The target is a bacterial acyl carrier protein, a small helical protein that carries growing fatty acid chains on a flexible arm attached to one of its serines. The sequence used here may be a single domain of it.

Target sequence: MKATVENVKEVIAEAEVLGDASEMKNDIPLRDQGIDSLDVVNVYLLLEEKFDIKIPDEDLSQVRTISDIVEYINKKVD

The binder is a nanobody, a single antibody domain that reaches its target mainly through three loops, CDR1, CDR2 and CDR3. Its residues are numbered straight along the chain.

Starting nanobody: QVQLVESGGGLVQAGGSLRLSCAASGSIADARAVGWYRQAPGKQRELVAAIYGQVFPAYADSVKGRFTLSRDNAKNTVYLQMNSLKPEDTAVYYCNVYIGRDYWGQGTQVTVSS

Predicted structure:
């Protein structure tokens, strides 16, 4: 399944980290937009489940923003 | 199947410290997340601390700076060092390991007296 800004924002909303994920900026790190460190863990777990991927530790620097996440997932699912 | 056994709980005075241990019966090296939850009487279970993968530790705001989560894959053990304990930290603490699904321990009581 391909990642989009929209379906990544849906995952973030499912993690109950923000009441309105549609207001999030695509190029600002999640942690700088009101998502605390525990919620980020939950977001990563939900992304792995939804897209059937693994995000190894060395790749964590590549998944800081919504734009990063979309690009990363689409590279992995291809 | 993974079995988890918590230890290290007990009664401690406010300002004190405890170290919780969670021993796993099998390998946790492949766990996507390990952590600790807690549940106080009459409250919902809440996530206290988690490590994603091997490196990314995360903490609830209420315990940041006071609690430290670590894992030792060689010993199949997860630790929670709890410092500067407060009566509000009183709860049953549950170890959690996620390997395709959640595995839970039976819990260890932590009681912090004022």

The site on the target is mostly helical. Its greasy part is built from Leu38, Val40, Val41, Leu45 and Leu60, with the ring of Tyr44 among them. Acidic residues, Glu48, Glu49 and Asp57, lie around this patch, and a short loop adds Lys54, Ile55 and Pro56. A binder therefore meets both oily surface and negative charge.

In the starting complex, CDR2 does much of the work. The binder's Tyr52 and Phe56 cover the greasy patch, Ala58 sits against the target's Ser37 and Leu38, and Gln54 uses its backbone to hydrogen-bond Asp57. From CDR1, Arg32 forms a salt bridge with Glu48 and its side chain hydrogen-bonds the backbone of Ile55. Tyr98 in CDR3 rests on Leu45.

Each design below makes one or more swaps in the parent sequence, meaning the best sequence so far. Structures and binding effects alike are computed, judged from how a structure prediction model rates the interface, and nothing is measured. Whether any of these nanobodies really binds is unknown.

The first design makes the swap Y52F in CDR2. In the parent sequence, Tyr52 lies against the target's Val41, Tyr44, Leu45, Glu48 and Leu60, and also hydrogen-bonds Glu48. Phenylalanine keeps the ring but loses the hydroxyl. Owing to Y52F, the complex is predicted to weaken. The model no longer settles on a clear placement for the binder, so there are no new contacts to read. The likely cost is the polar link to Glu48, which phenylalanine cannot make. The parent sequence keeps Tyr52.

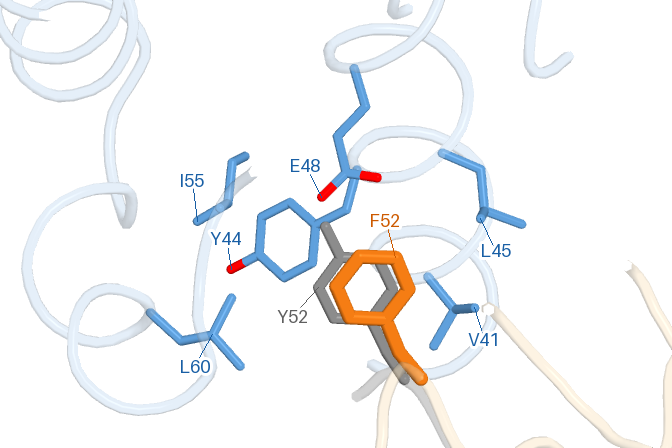
Y52F in close-up, with the old side chain in gray, the new one in orange and the target's Val41, Tyr44, Leu45, Glu48, Ile55 and Leu60 in blue. Here and below, any dashes link polar atoms that lie close in one sampled model; the description keeps to bonds found in a majority of the models.

The next design changes a small residue at the edge of the contact, A50V in CDR2. Ala50 only grazes the target's Leu38 and Val41, and valine is a little larger and just as greasy. Under A50V, predicted affinity for the target goes down. The modelled interface becomes uncertain, so the new contacts cannot be trusted. The added bulk may crowd a place where alanine already fits. Ala50 stays.

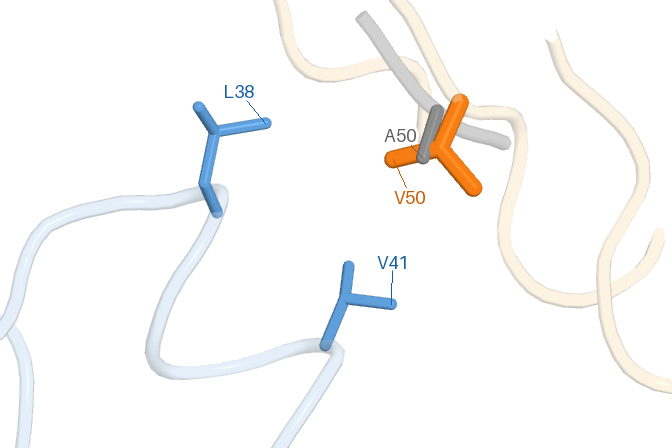
A50V beside the target's Leu38 and Val41.

Now a much larger step in size: A58W, also in CDR2. Ala58 sits against the target's Ser37 and Leu38, and tryptophan would put a broad aromatic side chain there. Change: A58W. Predicted effect on the binder's hold on the target: looser. The model gives no dependable position for the new side chain. Its size is the probable problem, since a close-fitting alanine leaves little room for a large replacement. The parent sequence is unchanged.

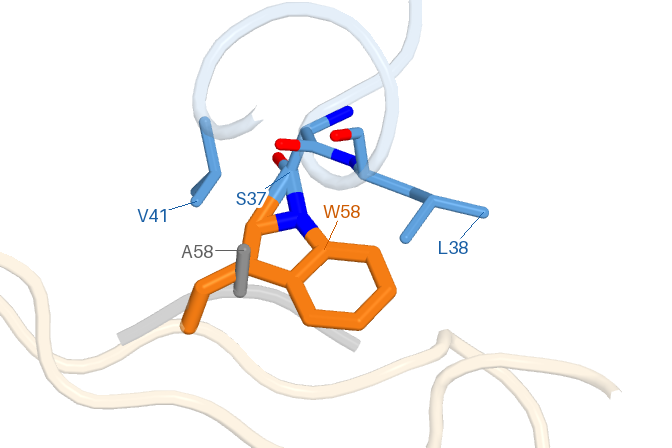
A58W beside the target's Ser37, Leu38 and Val41.

The following design tries V55T in CDR2. Val55 lies against the target's Asp57, an acidic residue to which an oily side chain can offer no hydrogen bond. Threonine is similar in size but carries a hydroxyl. The V55T variant's grip on the target is predicted to be tighter than before. Thr55 now hydrogen-bonds Asp57 through its backbone and also through its side chain. The gain plausibly comes from giving a charged partner a polar one. V55T is carried forward, and the parent sequence now has Thr55.

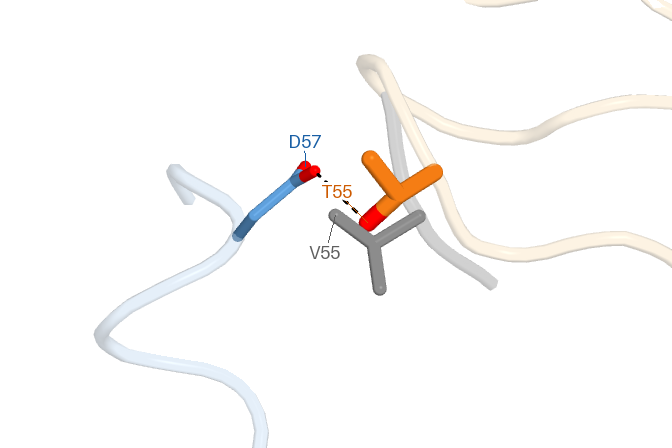
V55T beside the target's Asp57.

Next comes F56G, at a CDR2 position that faces the greasy patch. In the new parent sequence, Phe56 covers the target's Val40, Val41 and Leu60. Glycine has no side chain to put there. Due to F56G, the interaction is badly undermined, according to the prediction. No reliable arrangement of the complex remains. The likely reason is simple: the swap removes the whole oily ring that covered this surface. Phe56 is retained.

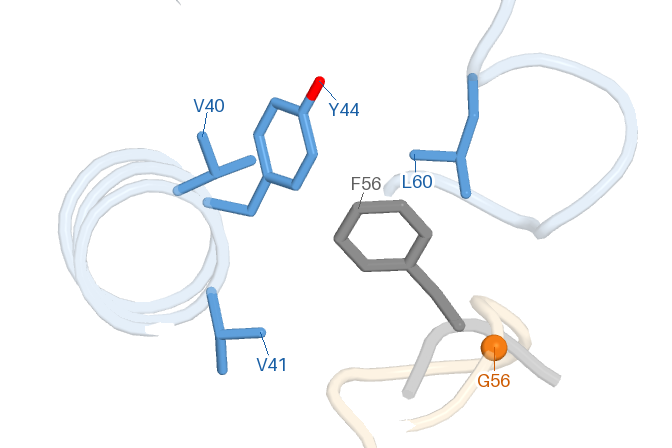
F56G laid onto the earlier design's pose, near the target's Val40, Val41, Tyr44 and Leu60.

Attention returns to position 52 with Y52V. Tyr52 still touches Val41, Tyr44, Leu45, Glu48 and Leu60 on the target and still hydrogen-bonds Glu48. Valine is greasy, but short and without a ring. Entry for Y52V: relative to the parent sequence, predicted binding deteriorates sharply. The model loses confidence in how the two proteins meet. Valine is probably too small to cover what tyrosine covered, and it cannot replace the hydrogen bond. Tyr52 remains.

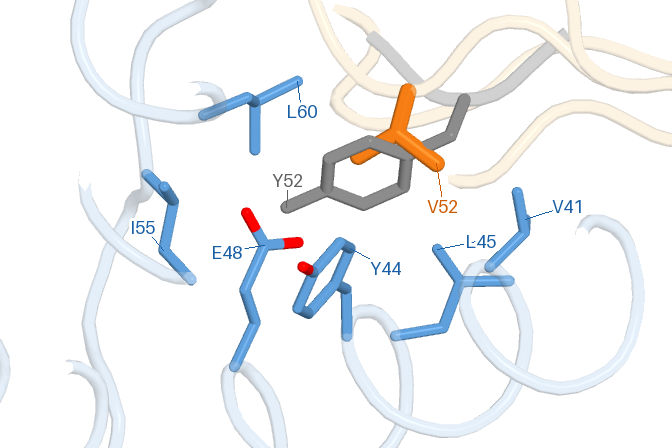
Y52V among the target's Val41, Tyr44, Leu45, Glu48, Ile55 and Leu60.

At position 56, the next design makes F56H. The parent's Phe56 rests on the target's Val40, Val41 and Leu60. Histidine also has an aromatic ring, but a smaller and more polar one. Owing to F56H, the complex is predicted to weaken greatly. The binder's placement becomes unclear, and no contact by His56 can be relied on. A polar ring is likely a poor match for an oily surface. The parent sequence keeps Phe56.

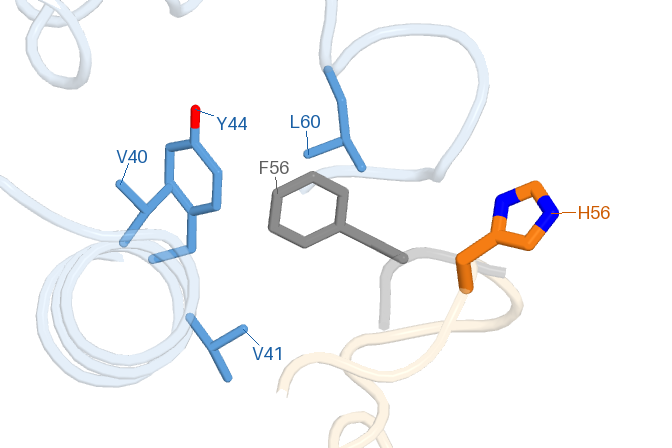
F56H near the target's Val40, Val41, Tyr44 and Leu60.

Three swaps arrive together in the next design: R32H in CDR1, with F56Y and Y59Q in CDR2. Arg32 pairs with the target's Glu48, lies along Lys54 and hydrogen-bonds the backbone of Ile55. Phe56 covers Val40, Val41 and Leu60, while Tyr59 only brushes Ser37 and Leu38. Under R32H, F56Y and Y59Q, predicted affinity for the target goes down by a large margin. None of the three new residues has a trustworthy position. Losing arginine's firm positive charge opposite Glu48 may contribute, but the swaps were made together, so the damage cannot be assigned to any one of them. None is kept.

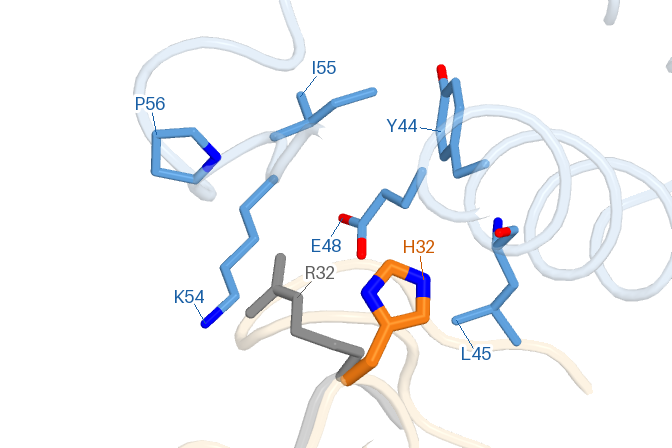
R32H laid onto the earlier design's pose, near the target's Tyr44, Leu45, Glu48, Lys54, Ile55 and Pro56.

Position 59 is then changed alone, with Y59K. Tyr59 has only slight contact with the target's Ser37 and Leu38. Lysine replaces its ring with a flexible, positively charged chain. Change: Y59K. Predicted effect on the binder's hold on the target: much looser. The model finds no stable picture of the new interface. Such light contacts do not explain so large a loss, though a charged chain may simply be a poor stand-in for an aromatic ring here. Tyr59 stays.

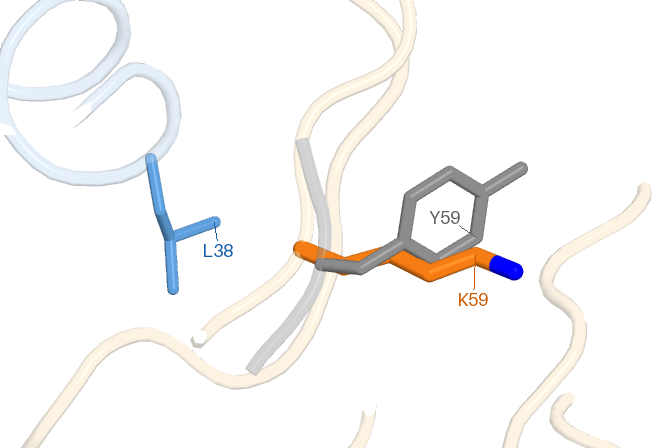
Y59K beside the target's Leu38.

The next design, Y52L, offers position 52 a larger greasy chain than valine. The residue it replaces, Tyr52, touches Val41, Tyr44, Leu45, Glu48 and Leu60 on the target and hydrogen-bonds Glu48. The Y52L variant's grip on the target is predicted to be far looser than before. Again the contacts of the new residue cannot be resolved. Leucine is oily but has neither ring nor hydroxyl, which suggests that greasiness alone is not enough here. The parent sequence is unchanged.

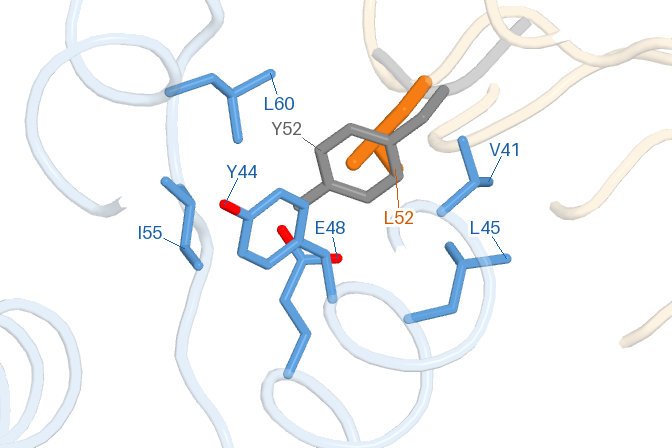
Y52L among the target's Val41, Tyr44, Leu45, Glu48, Ile55 and Leu60.

Beside it in CDR2 is Gly53, which just reaches the target's Asp57. The swap G53Q adds a long polar side chain that could, in principle, hydrogen-bond. Due to G53Q, the interaction is heavily undermined in the model. No well-defined contacts replace the old one. The slight contact of Gly53 says little about why, but the added bulk may not fit at this point in the loop. Gly53 is kept.

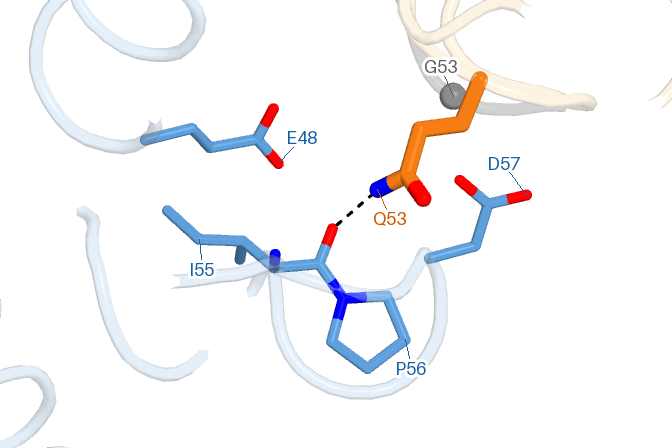
G53Q near the target's Glu48, Ile55, Pro56 and Asp57.

Y52R tests charge at position 52. Tyr52 has its contacts with Val41, Tyr44, Leu45, Glu48 and Leu60, plus the hydrogen bond to Glu48. Arginine could attract that glutamate, but it gives up the aromatic ring. Entry for Y52R: relative to the parent sequence, predicted binding deteriorates severely. The expected pose falls into doubt, and no new salt bridge can be claimed. A charged chain is probably a poor cover for the greasy residues nearby, whatever it might offer Glu48. Tyr52 remains.

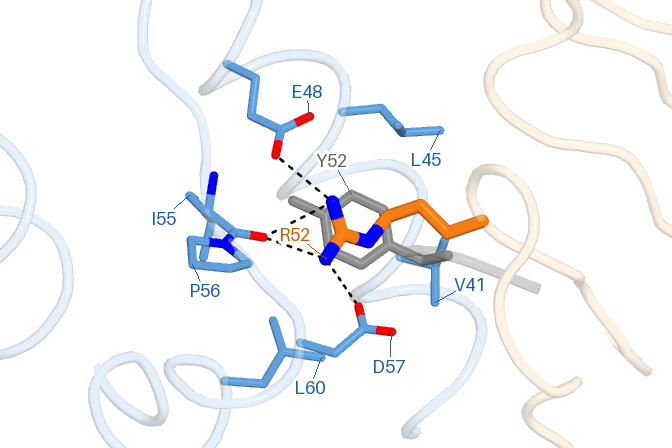
Y52R among the target's Val41, Leu45, Glu48, Ile55, Pro56, Asp57 and Leu60.

Another design combines G53N, Q54H and F56I, all in CDR2. Gly53 lightly touches the target's Asp57, Gln54 hydrogen-bonds Asp57 through its backbone, and Phe56 covers Val40, Val41 and Leu60. Isoleucine would keep position 56 greasy but without a ring. Owing to G53N, Q54H and F56I, the complex is predicted to weaken greatly. The model cannot place the altered loop with confidence. Loss of the ring at 56 is one possible cause, but the combination does not separate it from the other two swaps. All three are dropped.

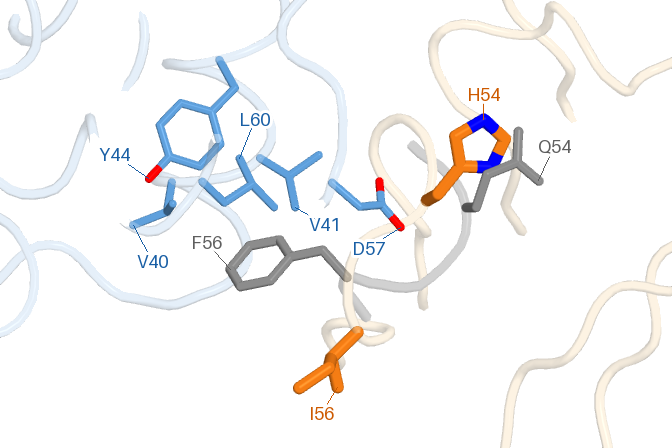
F56I and Q54H laid onto the earlier design's pose, near the target's Val40, Val41, Tyr44, Asp57 and Leu60.

In CDR1, the next design makes A33K. Ala33 is small and rests on the target's Leu45. Lysine has a long carbon chain ending in a positive charge. Under A33K, predicted affinity for the target goes up. Lys33 now lies against Val41 as well as Leu45. Nearby, Tyr98 also settles on Leu45, while Tyr52 gives up its contact there. The longer chain likely helps by covering more surface; no salt bridge is seen, so a benefit from its charge remains unproven. A33K joins V55T in the parent sequence.

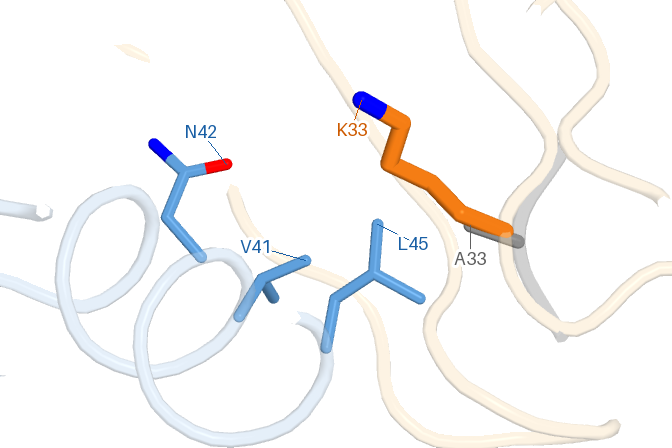
A33K near the target's Val41, Asn42 and Leu45.

With Lys33 and Thr55 in place, a further design brings Y52F back, together with P57T in CDR2 and I99V in CDR3. Tyr52 now touches Val41, Tyr44, Glu48 and Leu60 and hydrogen-bonds Glu48. Neither Pro57 nor Ile99 has a steady contact with the target. Change: Y52F, P57T and I99V. Predicted effect on the binder's hold on the target: tighter. Phe52 loses the hydrogen bond but lies against Leu45 and Ile55 as well as the earlier partners. Wider aromatic cover may make up for the lost bond, yet the three swaps are not separated, and Thr57 and Val99 still make no steady contact. All three are carried forward.

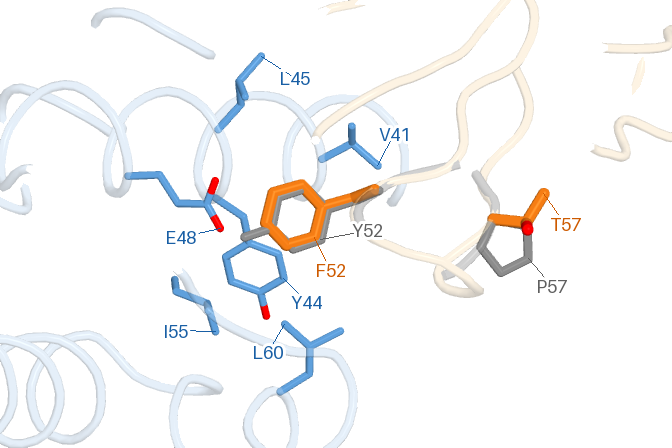
Y52F and P57T near the target's Val41, Tyr44, Leu45, Glu48, Ile55 and Leu60.

Position 59 is revisited with Y59F. Tyr59 brushes the target's Ser37 and Leu38, and phenylalanine removes only its hydroxyl. The Y59F variant's grip on the target is predicted to be no tighter or looser than before. Phe59 makes the same light contacts. The hydroxyl therefore seems to matter little here, while the ring is preserved. With no gain to justify the swap, the parent sequence keeps Tyr59.

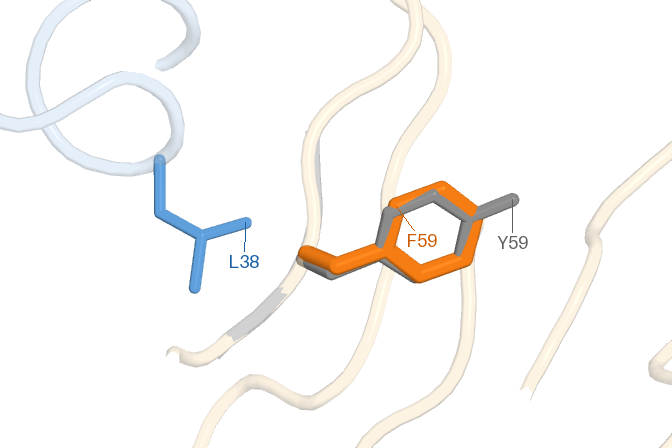
Y59F beside the target's Leu38.

The best design overall is the parent sequence carrying A33K, Y52F, V55T, P57T and I99V. Its predicted binding is far better than that of the starting nanobody, and the model is confident in its interface.

Final nanobody: QVQLVESGGGLVQAGGSLRLSCAASGSIADARKVGWYRQAPGKQRELVAAIFGQTFTAYADSVKGRFTLSRDNAKNTVYLQMNSLKPEDTAVYYCNVYVGRDYWGQGTQVTVSS

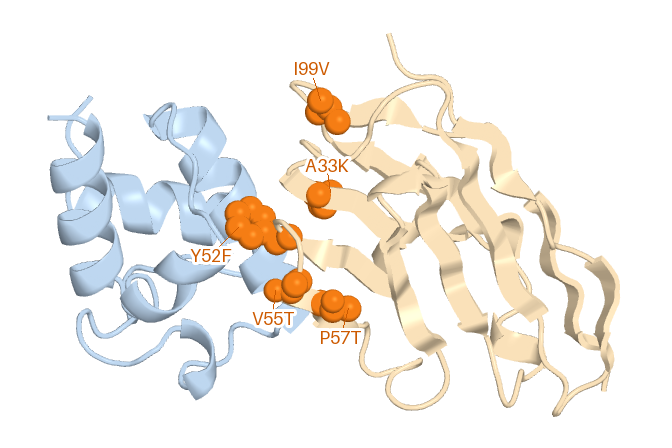
The whole final complex, with the target in pale blue, the binder in pale orange and the side chains that differ from the start as orange spheres.

For this target, the predictions favor a binder that covers the oily helical patch with aromatic side chains and answers the acidic residues around it with polar or positive groups.

Position 52 is central. It favors an aromatic residue: valine, leucine and arginine all do much worse than tyrosine. The choice between tyrosine and phenylalanine depends on the surroundings. Phenylalanine alone looks worse in the starting sequence, but it belongs to an improved design once Lys33 and Thr55 are present, with P57T and I99V changed alongside it.

Position 56 favors phenylalanine over Val40, Val41 and Leu60. Glycine and histidine each cost a great deal there. Tyrosine and isoleucine appear only in failed combinations, so their own effects remain open.

Position 55 suits threonine, whose side chain can hydrogen-bond Asp57. Position 33 suits lysine, whose long chain spreads over Val41 and Leu45. Arg32 is worth keeping for its salt bridge with Glu48 and its link to the backbone of Ile55, although its replacement was never tested alone.

Small residues are favored where the loop runs close to the target: alanine at 50 and 58, and glycine at 53. At 59, tyrosine and phenylalanine are equally acceptable, but lysine is not.

What to avoid, then, is bulk at the tight positions, loss of the aromatic ring at 52, and polar or missing side chains at 56. A swap that fails in one sequence may still deserve another try after its neighbors change.